The target is Gmk, a guanylate kinase from Clostridia: MDKIVCLVGESGSGKSTITELLEKEGYNYIQSYTTRKPRFEGEKGHIFIGDSNIAYINGTISKNELTSDVIAYTFFNGNHYWATKEQYQGKGISVYIIDPSGVKYLKEKVTDAETVVIYLKCDKEVRLLRMLKERDPKAVRDRLKNDREVFKIIQCDYVVDSNRKVEEILEDVKSIIGGEIFSIE

The starting binder is a 122-residue nanobody: EVQLVESGGGLVQAGGSLRLFCAASGFTVSEYLTAWLRQAPGKRREWVAMIYILGSTNYADSVKDRFTISRDNAKNTVSLQMNSLKPEDTAIYFCAAAPLPARERTGIELHWGQGTQVTVSS

The two are predicted to dock like this:
Amino acid sequence: MDKIVCLVGESGSGKSTITELLEKEGYNYIQSYTTRKPRFEGEKGHIFIGDSNIAYINGTISKNELTSDVIAYTFFNGNHYWATKEQYQGKGISVYIIDPSGVKYLKEKVTDAETVVIYLKCDKEVRLLRMLKERDPKAVRDRLKNDREVFKIIQCDYVVDSNRKVEEILEDVKSIIGGEIFSIE
Amino acid sequence: EVQLVESGGGLVQAGGSLRLFCAASGFTVSEYLTAWLRQAPGKRREWVAMIYILGSTNYADSVKDRFTISRDNAKNTVSLQMNSLKPEDTAIYFCAAAPLPARERTGIELHWGQGTQVTVSS
């Protein structure tokens, strides 16, 4: 049976870095489809759909028009992000970055795979410092404000302390995923 | 096609050491996530050590700093050095391997050895 390992955490918690390193280890990564245009040719991390699919997105993003193939959806900073069943089916362990509300929707839509939720717990002060290295203060403030509501209540199977060095975080995440792999009988 | 054969189990006194070996055939061990697991009487199997495709390792808290997993690519083997053994380490020890990414399109397929008994006496 396939498993979807959901990485959940506030902005600046290290989710993207950990996921990139897991992909190098050979794990399947569920890349979200998005309406956001790439910032440069060859940008990685998403499957860029573009504006030509707006009718599809408008038709499938409302609660009554999502296709049965869509397993996760979010609207962020003016753009749509989603994933589909074909991205995990038949691939064993898949890793997916998702927020708490998306996890709920995922568990409702996915009946042919087990869902495992890892929360990367990181202090606000550490997340602030990490984000300020890459973003202006206004963008950081907007993300912190959004995160307060989105991450108010988190139901998860595992908690990993992500205040530590990336190597220590990755070691714990790989241990959890390895345990899920070898728990299959 | 894939086969794992464990060896090196036996009886040892508490505080002693033992080294287990897992011989792999039908695949290249460095291309797989490999692990040692154990099953004590009346308990479920639990993993104790893992070695990842890129060579990093991980250990269960109960064996950390006492057990060392290693891989010999020339011999296509994985081994488990067990030091400072305790009676609670008594179990059947299994070698297991998992392909990453999945080699089968129907999910995760694990390959298991038959197991080797380790008994630690007081």
């Amino acid at each position: 049976m396939d498993k979807i390992v959901c990485l959940v955490g506030e902005s600046g918690s290290g989710k993207s870095t950990i996921t990139e390193l897991l992909e190098k280890e050979g794990y399947n990564y569920i890349q979200s489809y998005t309406t956001r245009k790439p910032r440069f040719e060859g940008e990685k991390g998403h499957i860029f759909i573009g504006d030509s699919n707006i009718a599809y997105i408008n038709g499938t993003i409302s609660k009554n028009e999502l296709t049965s193939d869509v397993i996760a959806y979010t609207f962020f900073n003016g753009n749509h992000y989603w994933a589909t069943k074909e991205q995990y089916q038949g691939k064993g362990i898949s890793v997916y970055i998702i927020d708490p509300s998306g996890v709920k929707y995922l568990k409702e839509k996915v009946t042919d795979a087990e869902t495992v939720v890892i929360y990367l717990k990181c202090d606000k002060e550490v997340r602030l410092l990490r984000m300020l290295k890459e973003r202006d203060p206004k963008a950081v403030r907007d993300r912190l404000k959004n995160d307060r509501e989105v991450f108010k209540i988190i139901q998860c199977d595992y908690v990993v302390d992500s205040n530590r060095k990336v190597e220590e975080i990755l070691e714990d995440v790989k241990s959890i995923i390895g345990g899920e792999i070898f728990s299959i009988e | 096609e894939v086969q794992l054969v464990e060896s090196g189990g036996g009886l040892v006194q508490a505080g002693g050491s033992l080294r287990l070996f897992c011989a792999a055939s039908g695949f290249t061990v460095s291309e797989y996530l490999t692990a040692w697991l154990r099953q004590a009487p009346g308990k479920r199997r639990e993993w104790v050590a893992m070695i990842y495709i890129l060579g990093s390792t991980n250990y269960a808290d109960s064996v950390k700093d006492r057990f060392t997993i290693s891989r010999d690519n020339a011999k296509n083997t994985v081994s488990l050095q067990m030091n400072s053994l305790k009676p609670e380490d008594t179990a059947i020890y299994f070698c297991a391997a998992a392909p990453l990414p999945a080699r089968e399109r129907t999910g995760i397929e694990l390959h298991w050895g038959q197991g080797t008994q380790v008994t630690v006496s007081s």

The site centres on Gmk's C-terminal helix, where Phe182 is surrounded by small and aliphatic binder side chains. CDR2 meets Gmk Lys174 and Ser175, while CDR3 reaches Gmk Tyr27 and the stretch from Lys91 to Ile93. Numbering is sequential along each chain and follows no antibody scheme. All structures and outcomes are computed predictions, and experiments might show otherwise. Each variant is compared with the incumbent, the best design so far.

## Position 35

Binder Ala35, in CDR1, rests against Gmk Phe182. For alanine 35 to valine, the model expects binding to fall sharply. No reliable pose emerges, which suggests there is too little room for a branched side chain beside the ring.

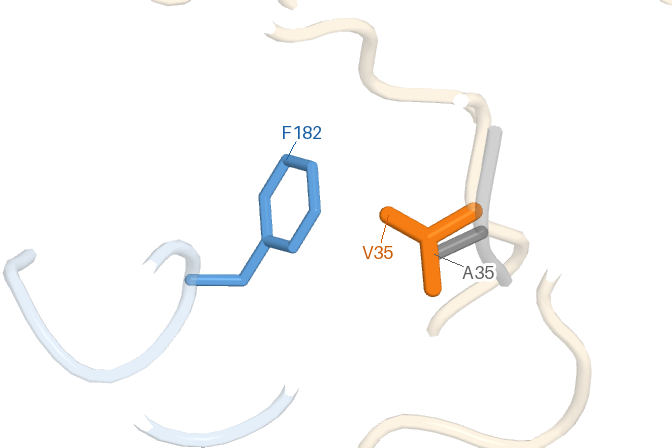
Alanine 35 (gray) to valine (orange), with target residue Phe182 in blue. Here and below, any dashes link polar atoms that lie close in one sampled model; a bond that most other predictions lack is treated as absent in the text.

## Position 107

Binder Gly107, in CDR3, only grazes Gmk Asp2, Gly90 and Gly92. Glycine 107 to alanine probably makes no real difference to predicted affinity, and is not kept. The alanine brushes Gmk Gly90, apparently adding little.

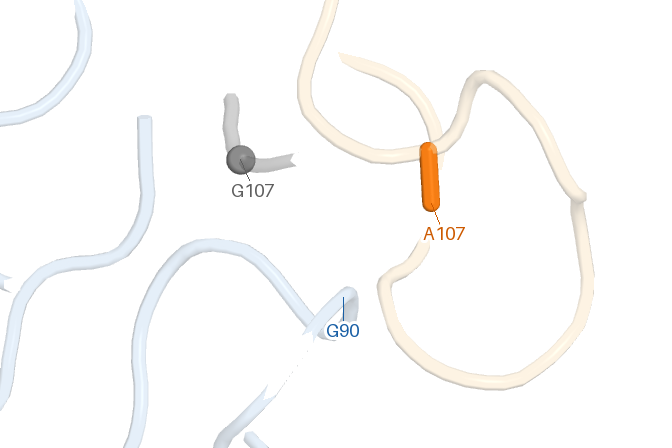
Glycine 107 to alanine near Gmk Gly90, with the old binder laid onto the new pose.

## Position 50

Binder Met50, in CDR2, lies against Gmk Gly178 and Phe182. Introduced here, methionine 50 to arginine is a large setback for predicted binding. The complex cannot be placed with confidence, plausibly because a charge is costly to bury on this nonpolar surface.

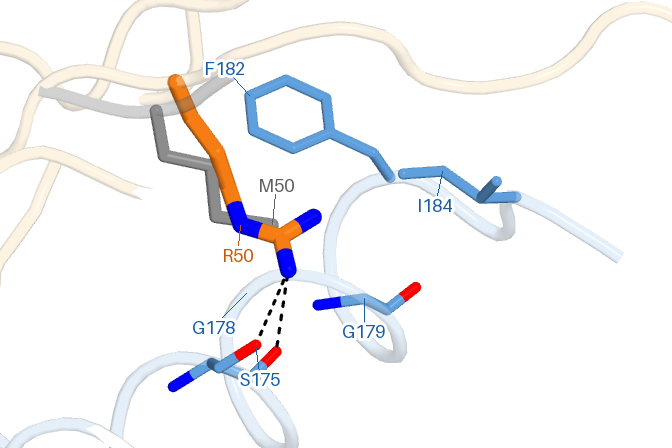
Methionine 50 to arginine, with Gmk Gly178, Gly179 and Phe182.

## Positions 105 and 108

This variant pairs arginine 105 to aspartate with isoleucine 108 to phenylalanine. Binder Arg105 skims Gmk Gly90 and Lys91, while binder Ile108 contacts Gmk Gly92, Ile93, Ile181 and Ile184. With both swaps, the modelled interaction is severely undermined. No dependable pose results, and the charge reversal, the added bulk or both could be responsible.

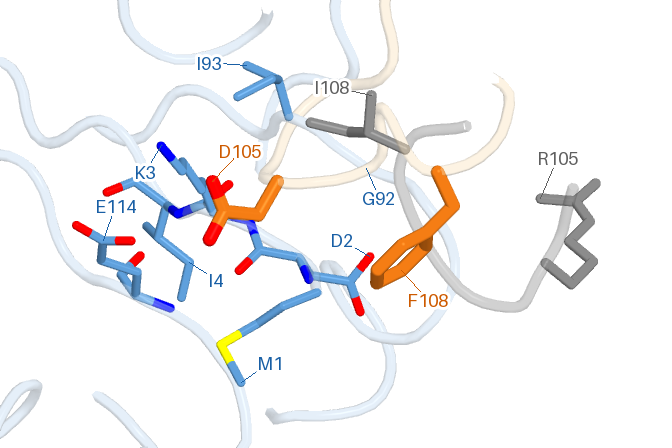
Arginine 105 to aspartate and isoleucine 108 to phenylalanine, laid onto the earlier pose, with Gmk Asp2, Gly92 and Ile93.

## Position 102

Binder Ala102 leans on Gmk Lys91. With alanine 102 to aspartate, predicted binding deteriorates relative to the incumbent. The pose is uncertain, but the nearby lysine may not repay the cost of stripping water from a carboxylate.

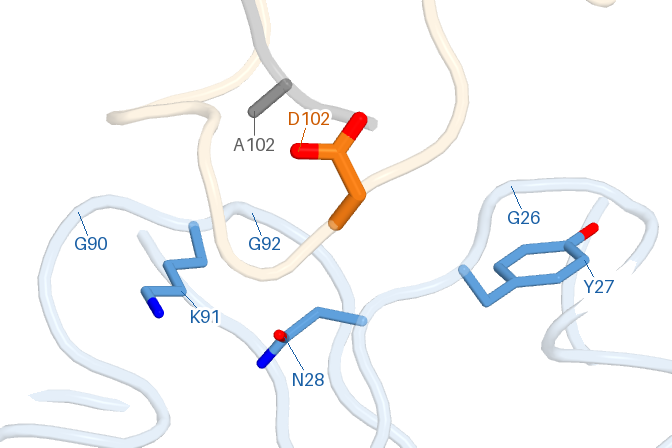
Alanine 102 to aspartate, laid onto the earlier pose, with Gmk Asn28 and Lys91.

## Position 101

Binder Pro101 makes only glancing contact with Gmk Gly26. Proline 101 to arginine likely favors complex formation in the model, and the variant becomes the incumbent. The arginine lightly touches Gmk Gly26, Tyr27, Asn28 and Lys91. Binder Leu100 gains a backbone hydrogen bond with Gmk Ile93, although binder Met50 loses contact with Gmk Phe182. Removing proline's constraint may let CDR3 settle against the strand.

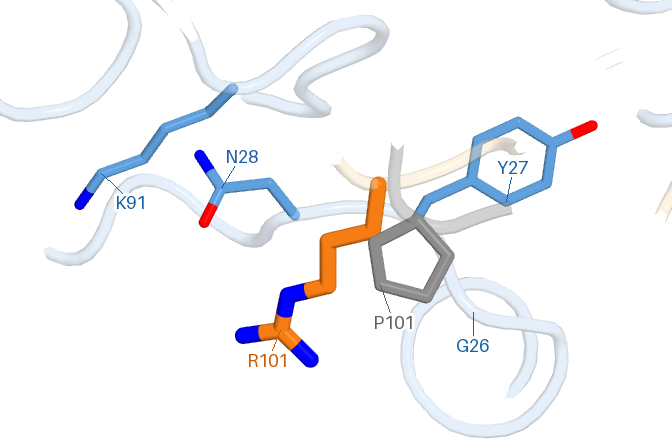
Proline 101 to arginine, with Gmk Gly26, Tyr27, Asn28 and Lys91.

## Position 98

Binder Ala98 contacts Gmk Phe182. For alanine 98 to histidine, the model expects binding to rise greatly, and the swap is carried forward. The ring reaches Gmk Ile93 and Ile181, probably filling space that alanine leaves empty. Binder Leu37 and Met50 also pick up contact with Gmk Phe182, and binder Asn58 shifts its hydrogen bond from Gmk Glu171 to Ser175.

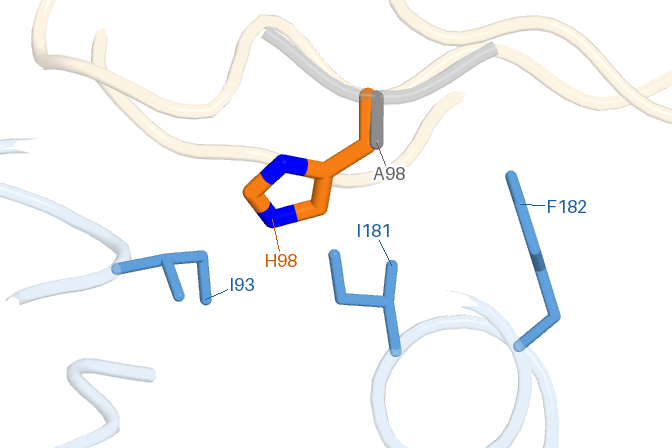
Alanine 98 to histidine, with Gmk Ile93, Ile181 and Phe182.

## Position 101 again

In the incumbent, Arg101 hydrogen-bonds to the backbone of Gmk Gly26. Arginine 101 to glutamate probably brings a large loss in predicted affinity. Glutamate merely grazes Gmk Lys91, and binder Ala102 loses its packing and backbone bond with that lysine. A carboxylate cannot donate arginine's hydrogen bond, which may loosen the loop.

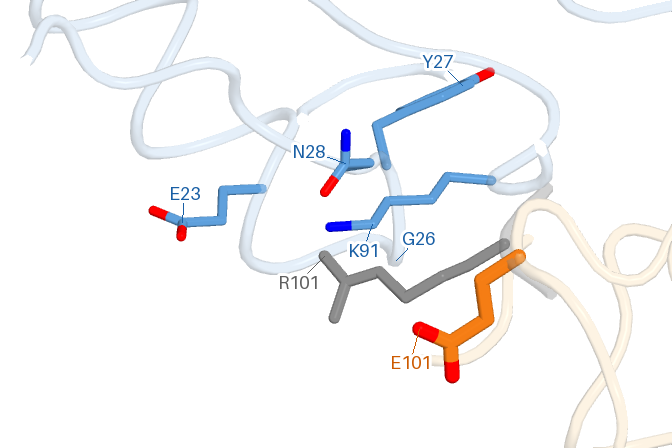
Arginine 101 to glutamate, with Gmk Glu23, Gly26 and Lys91.

## Position 96

Binder Ala96 also borders Gmk Phe182. Introduced into the incumbent, alanine 96 to leucine is a setback for computed binding. Leucine still meets the ring, and binder Leu110 gains contact with Gmk Ile184, but binder Ala102 no longer packs against Gmk Lys91. The extra volume may displace CDR3.

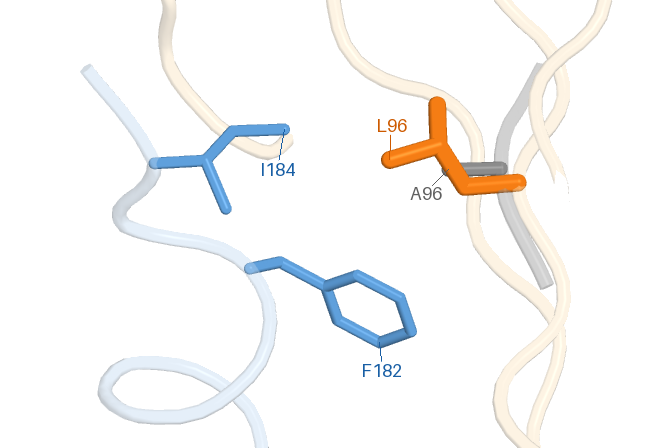
Alanine 96 to leucine, with Gmk Phe182 and Ile184.

## Position 100

Binder Leu100 sits against Gmk Gly26 and Tyr27 and shares a backbone hydrogen bond with Gmk Ile93. With leucine 100 to phenylalanine, the predicted interaction is badly undermined. No convincing pose is found, perhaps because the larger, rigid ring does not fit where the backbones meet.

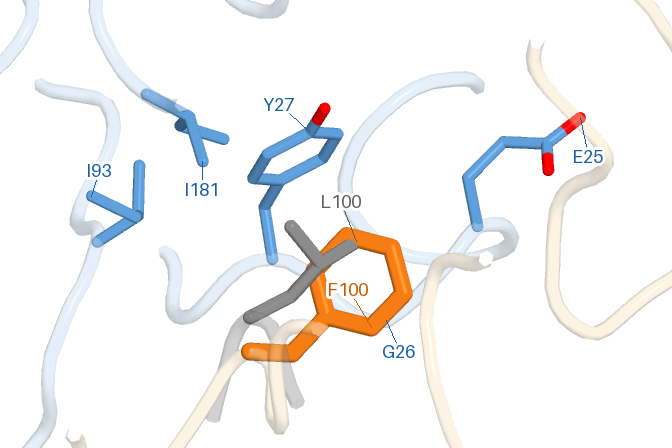
Leucine 100 to phenylalanine, with Gmk Gly26, Tyr27 and Ile93.

## Position 102 again

Binder Ala102 now holds Gmk Lys91 through both packing and a backbone hydrogen bond. With alanine 102 to tryptophan, predicted binding persists essentially unchanged, so the incumbent stays. Only the backbone bond survives, suggesting that the indole is accommodated without contributing much.

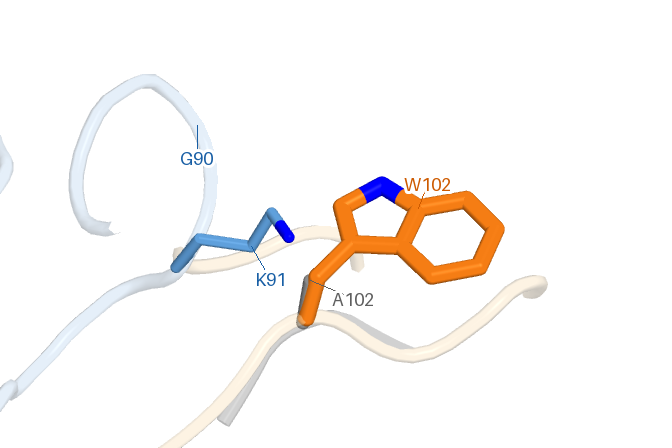
Alanine 102 to tryptophan, with Gmk Gly90 and Lys91.

## Positions 58 and 108

Here asparagine 58 to glutamate accompanies isoleucine 108 to tryptophan. Binder Asn58 hydrogen-bonds to Gmk Ser175, and binder Ile108 rests on Gmk Gly92. The pair is predicted to strongly disfavor complex formation. The glutamate lies against Gmk Glu171, where like charges probably repel, while the tryptophan covers Gmk Met1, Asp2 and Gly92. This variant alone cannot apportion the loss.

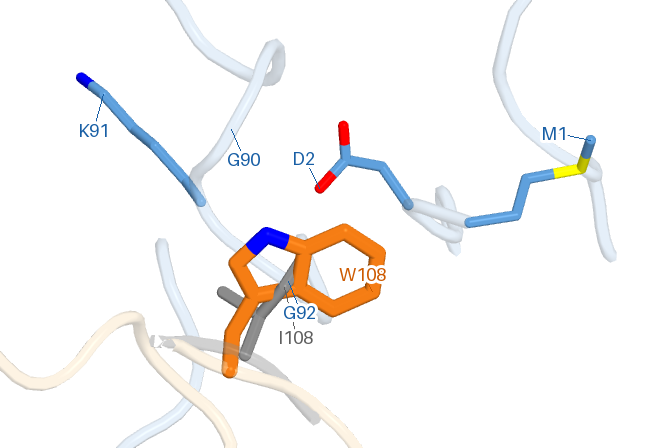
Isoleucine 108 to tryptophan in the double variant, with Gmk Met1, Asp2 and Gly92.

## Position 108 alone

Binder Ile108, on Gmk Gly92, now changes by itself. For isoleucine 108 to tryptophan, the model expects binding to fall. The indole contacts Gmk Gly90 and Gly92 but may be too bulky for this loop. The milder loss suggests that glutamate at binder position 58 adds its own penalty in the preceding pair.

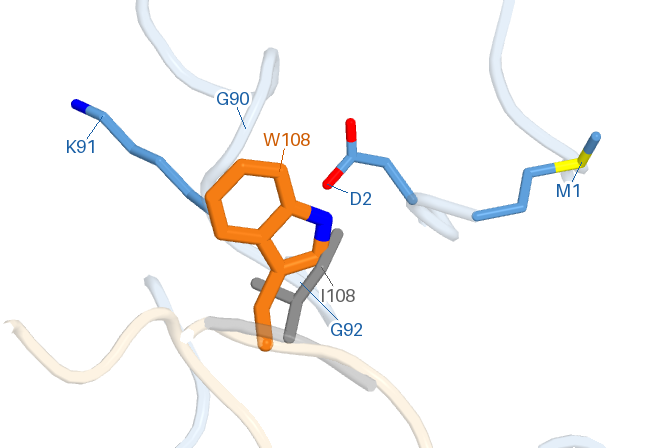
Isoleucine 108 to tryptophan alone, with Gmk Gly90, Lys91 and Gly92.

## Position 33

Binder Leu33, in CDR1, flanks Gmk Phe182. Leucine 33 to methionine probably makes no real difference to computed affinity, and leucine stays. Methionine keeps the contact, as seems reasonable for a nonpolar side chain of similar size.

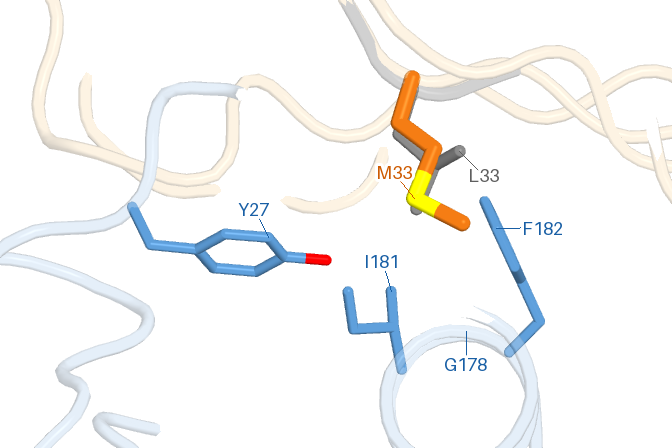
Leucine 33 to methionine, with Gmk Ile181 and Phe182.

## Positions 53 and 109

This variant combines isoleucine 53 to proline in CDR2 with glutamate 109 to threonine in CDR3. Binder Ile53 skims Gmk Glu25, and binder Glu109 has no persistent target contact. Together the swaps are an improvement for predicted binding, and both are carried forward.

Neither new residue gains contacts, but binder Tyr52 now meets Gmk Glu25 and hydrogen-bonds to Gmk Tyr27, and binder Trp47 reaches Gmk Ser175. Binder Leu54 leaves Gmk Glu25, and binder His98 and Leu100 release Gmk Ile93. Proline may reshape CDR2, though neither swap can be credited separately.

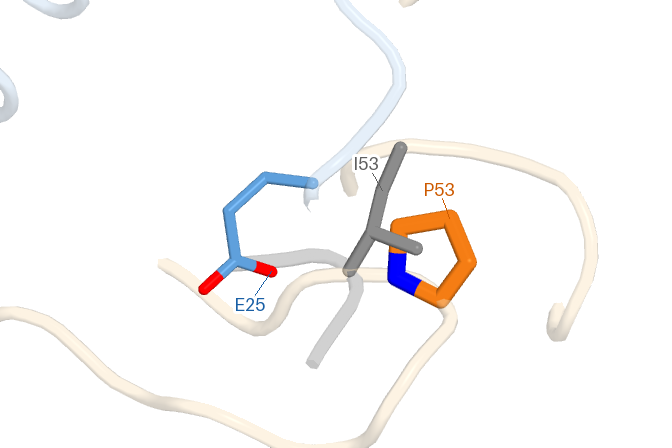
Isoleucine 53 to proline, with Gmk Glu25.

## Position 108 in the new incumbent

Binder Ile108 now lies along Gmk Gly90, Lys91 and Gly92. With isoleucine 108 to tryptophan, the modelled interaction is again undermined. Tryptophan keeps these partners and adds a hydrogen bond to the backbone of Gmk Gly90, so the contacts do not explain the loss.

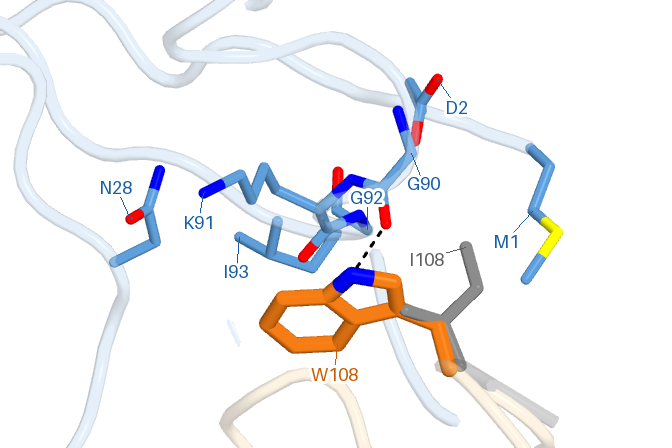
Isoleucine 108 to tryptophan, with Gmk Gly90 through Ile93.

## Position 50 again

Binder Met50 spans Gmk Gly178 and Phe182. With methionine 50 to tryptophan, predicted binding deteriorates relative to the incumbent. The indole retains both contacts and adds Gmk Ser175, but among other shifts, binder Arg44 loses its salt bridge to Gmk Glu185. A bulky ring against the helix may alter how the binder sits.

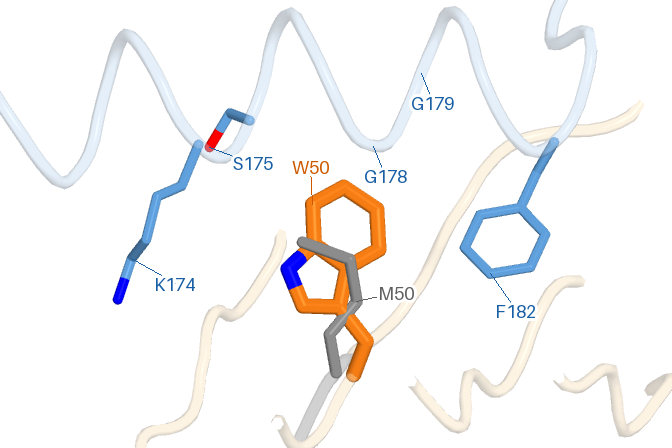
Methionine 50 to tryptophan, with Gmk Ser175, Gly178 and Phe182.

## What the site favors

The best design carries isoleucine 53 to proline, alanine 98 to histidine, proline 101 to arginine and glutamate 109 to threonine. Its interface is modelled with confidence, and it is predicted to bind far better than the start.

Its sequence is: EVQLVESGGGLVQAGGSLRLFCAASGFTVSEYLTAWLRQAPGKRREWVAMIYPLGSTNYADSVKDRFTISRDNAKNTVSLQMNSLKPEDTAIYFCAAHPLRARERTGITLHWGQGTQVTVSS

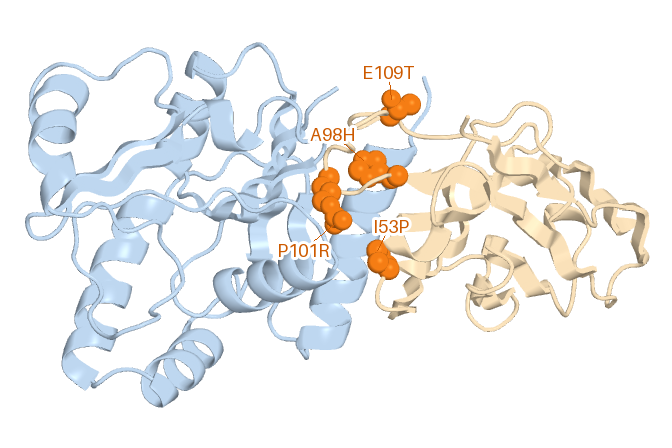
The final complex, with Gmk in pale blue, the binder in pale orange and side chains that differ from the start as orange spheres.

The predictions favor a close-fitting nonpolar pocket around Gmk Phe182. On the binder, this means alanine at 35 and 96, leucine or methionine at 33 and methionine at 50, with Leu37, Leu110 and Trp112 completing the lining. Position 98 benefits from a larger side chain, with histidine reaching Gmk Ile181.

In CDR3, they favor leucine at 100 against Gmk Gly26 and Tyr27, arginine over proline or glutamate at 101, and isoleucine at 108 along the loop bearing Gmk Lys91. Binder Tyr52, Ser56 and Asn58 supply hydrogen bonds, Arg44 and Lys64 supply salt bridges, and Pro53 and Thr109 are supported only as a pair.

They disfavor added bulk at binder positions 35 and 96, large aromatic rings at 50, 100 and 108, arginine at 50, and acidic side chains at 101, 102 and probably 58.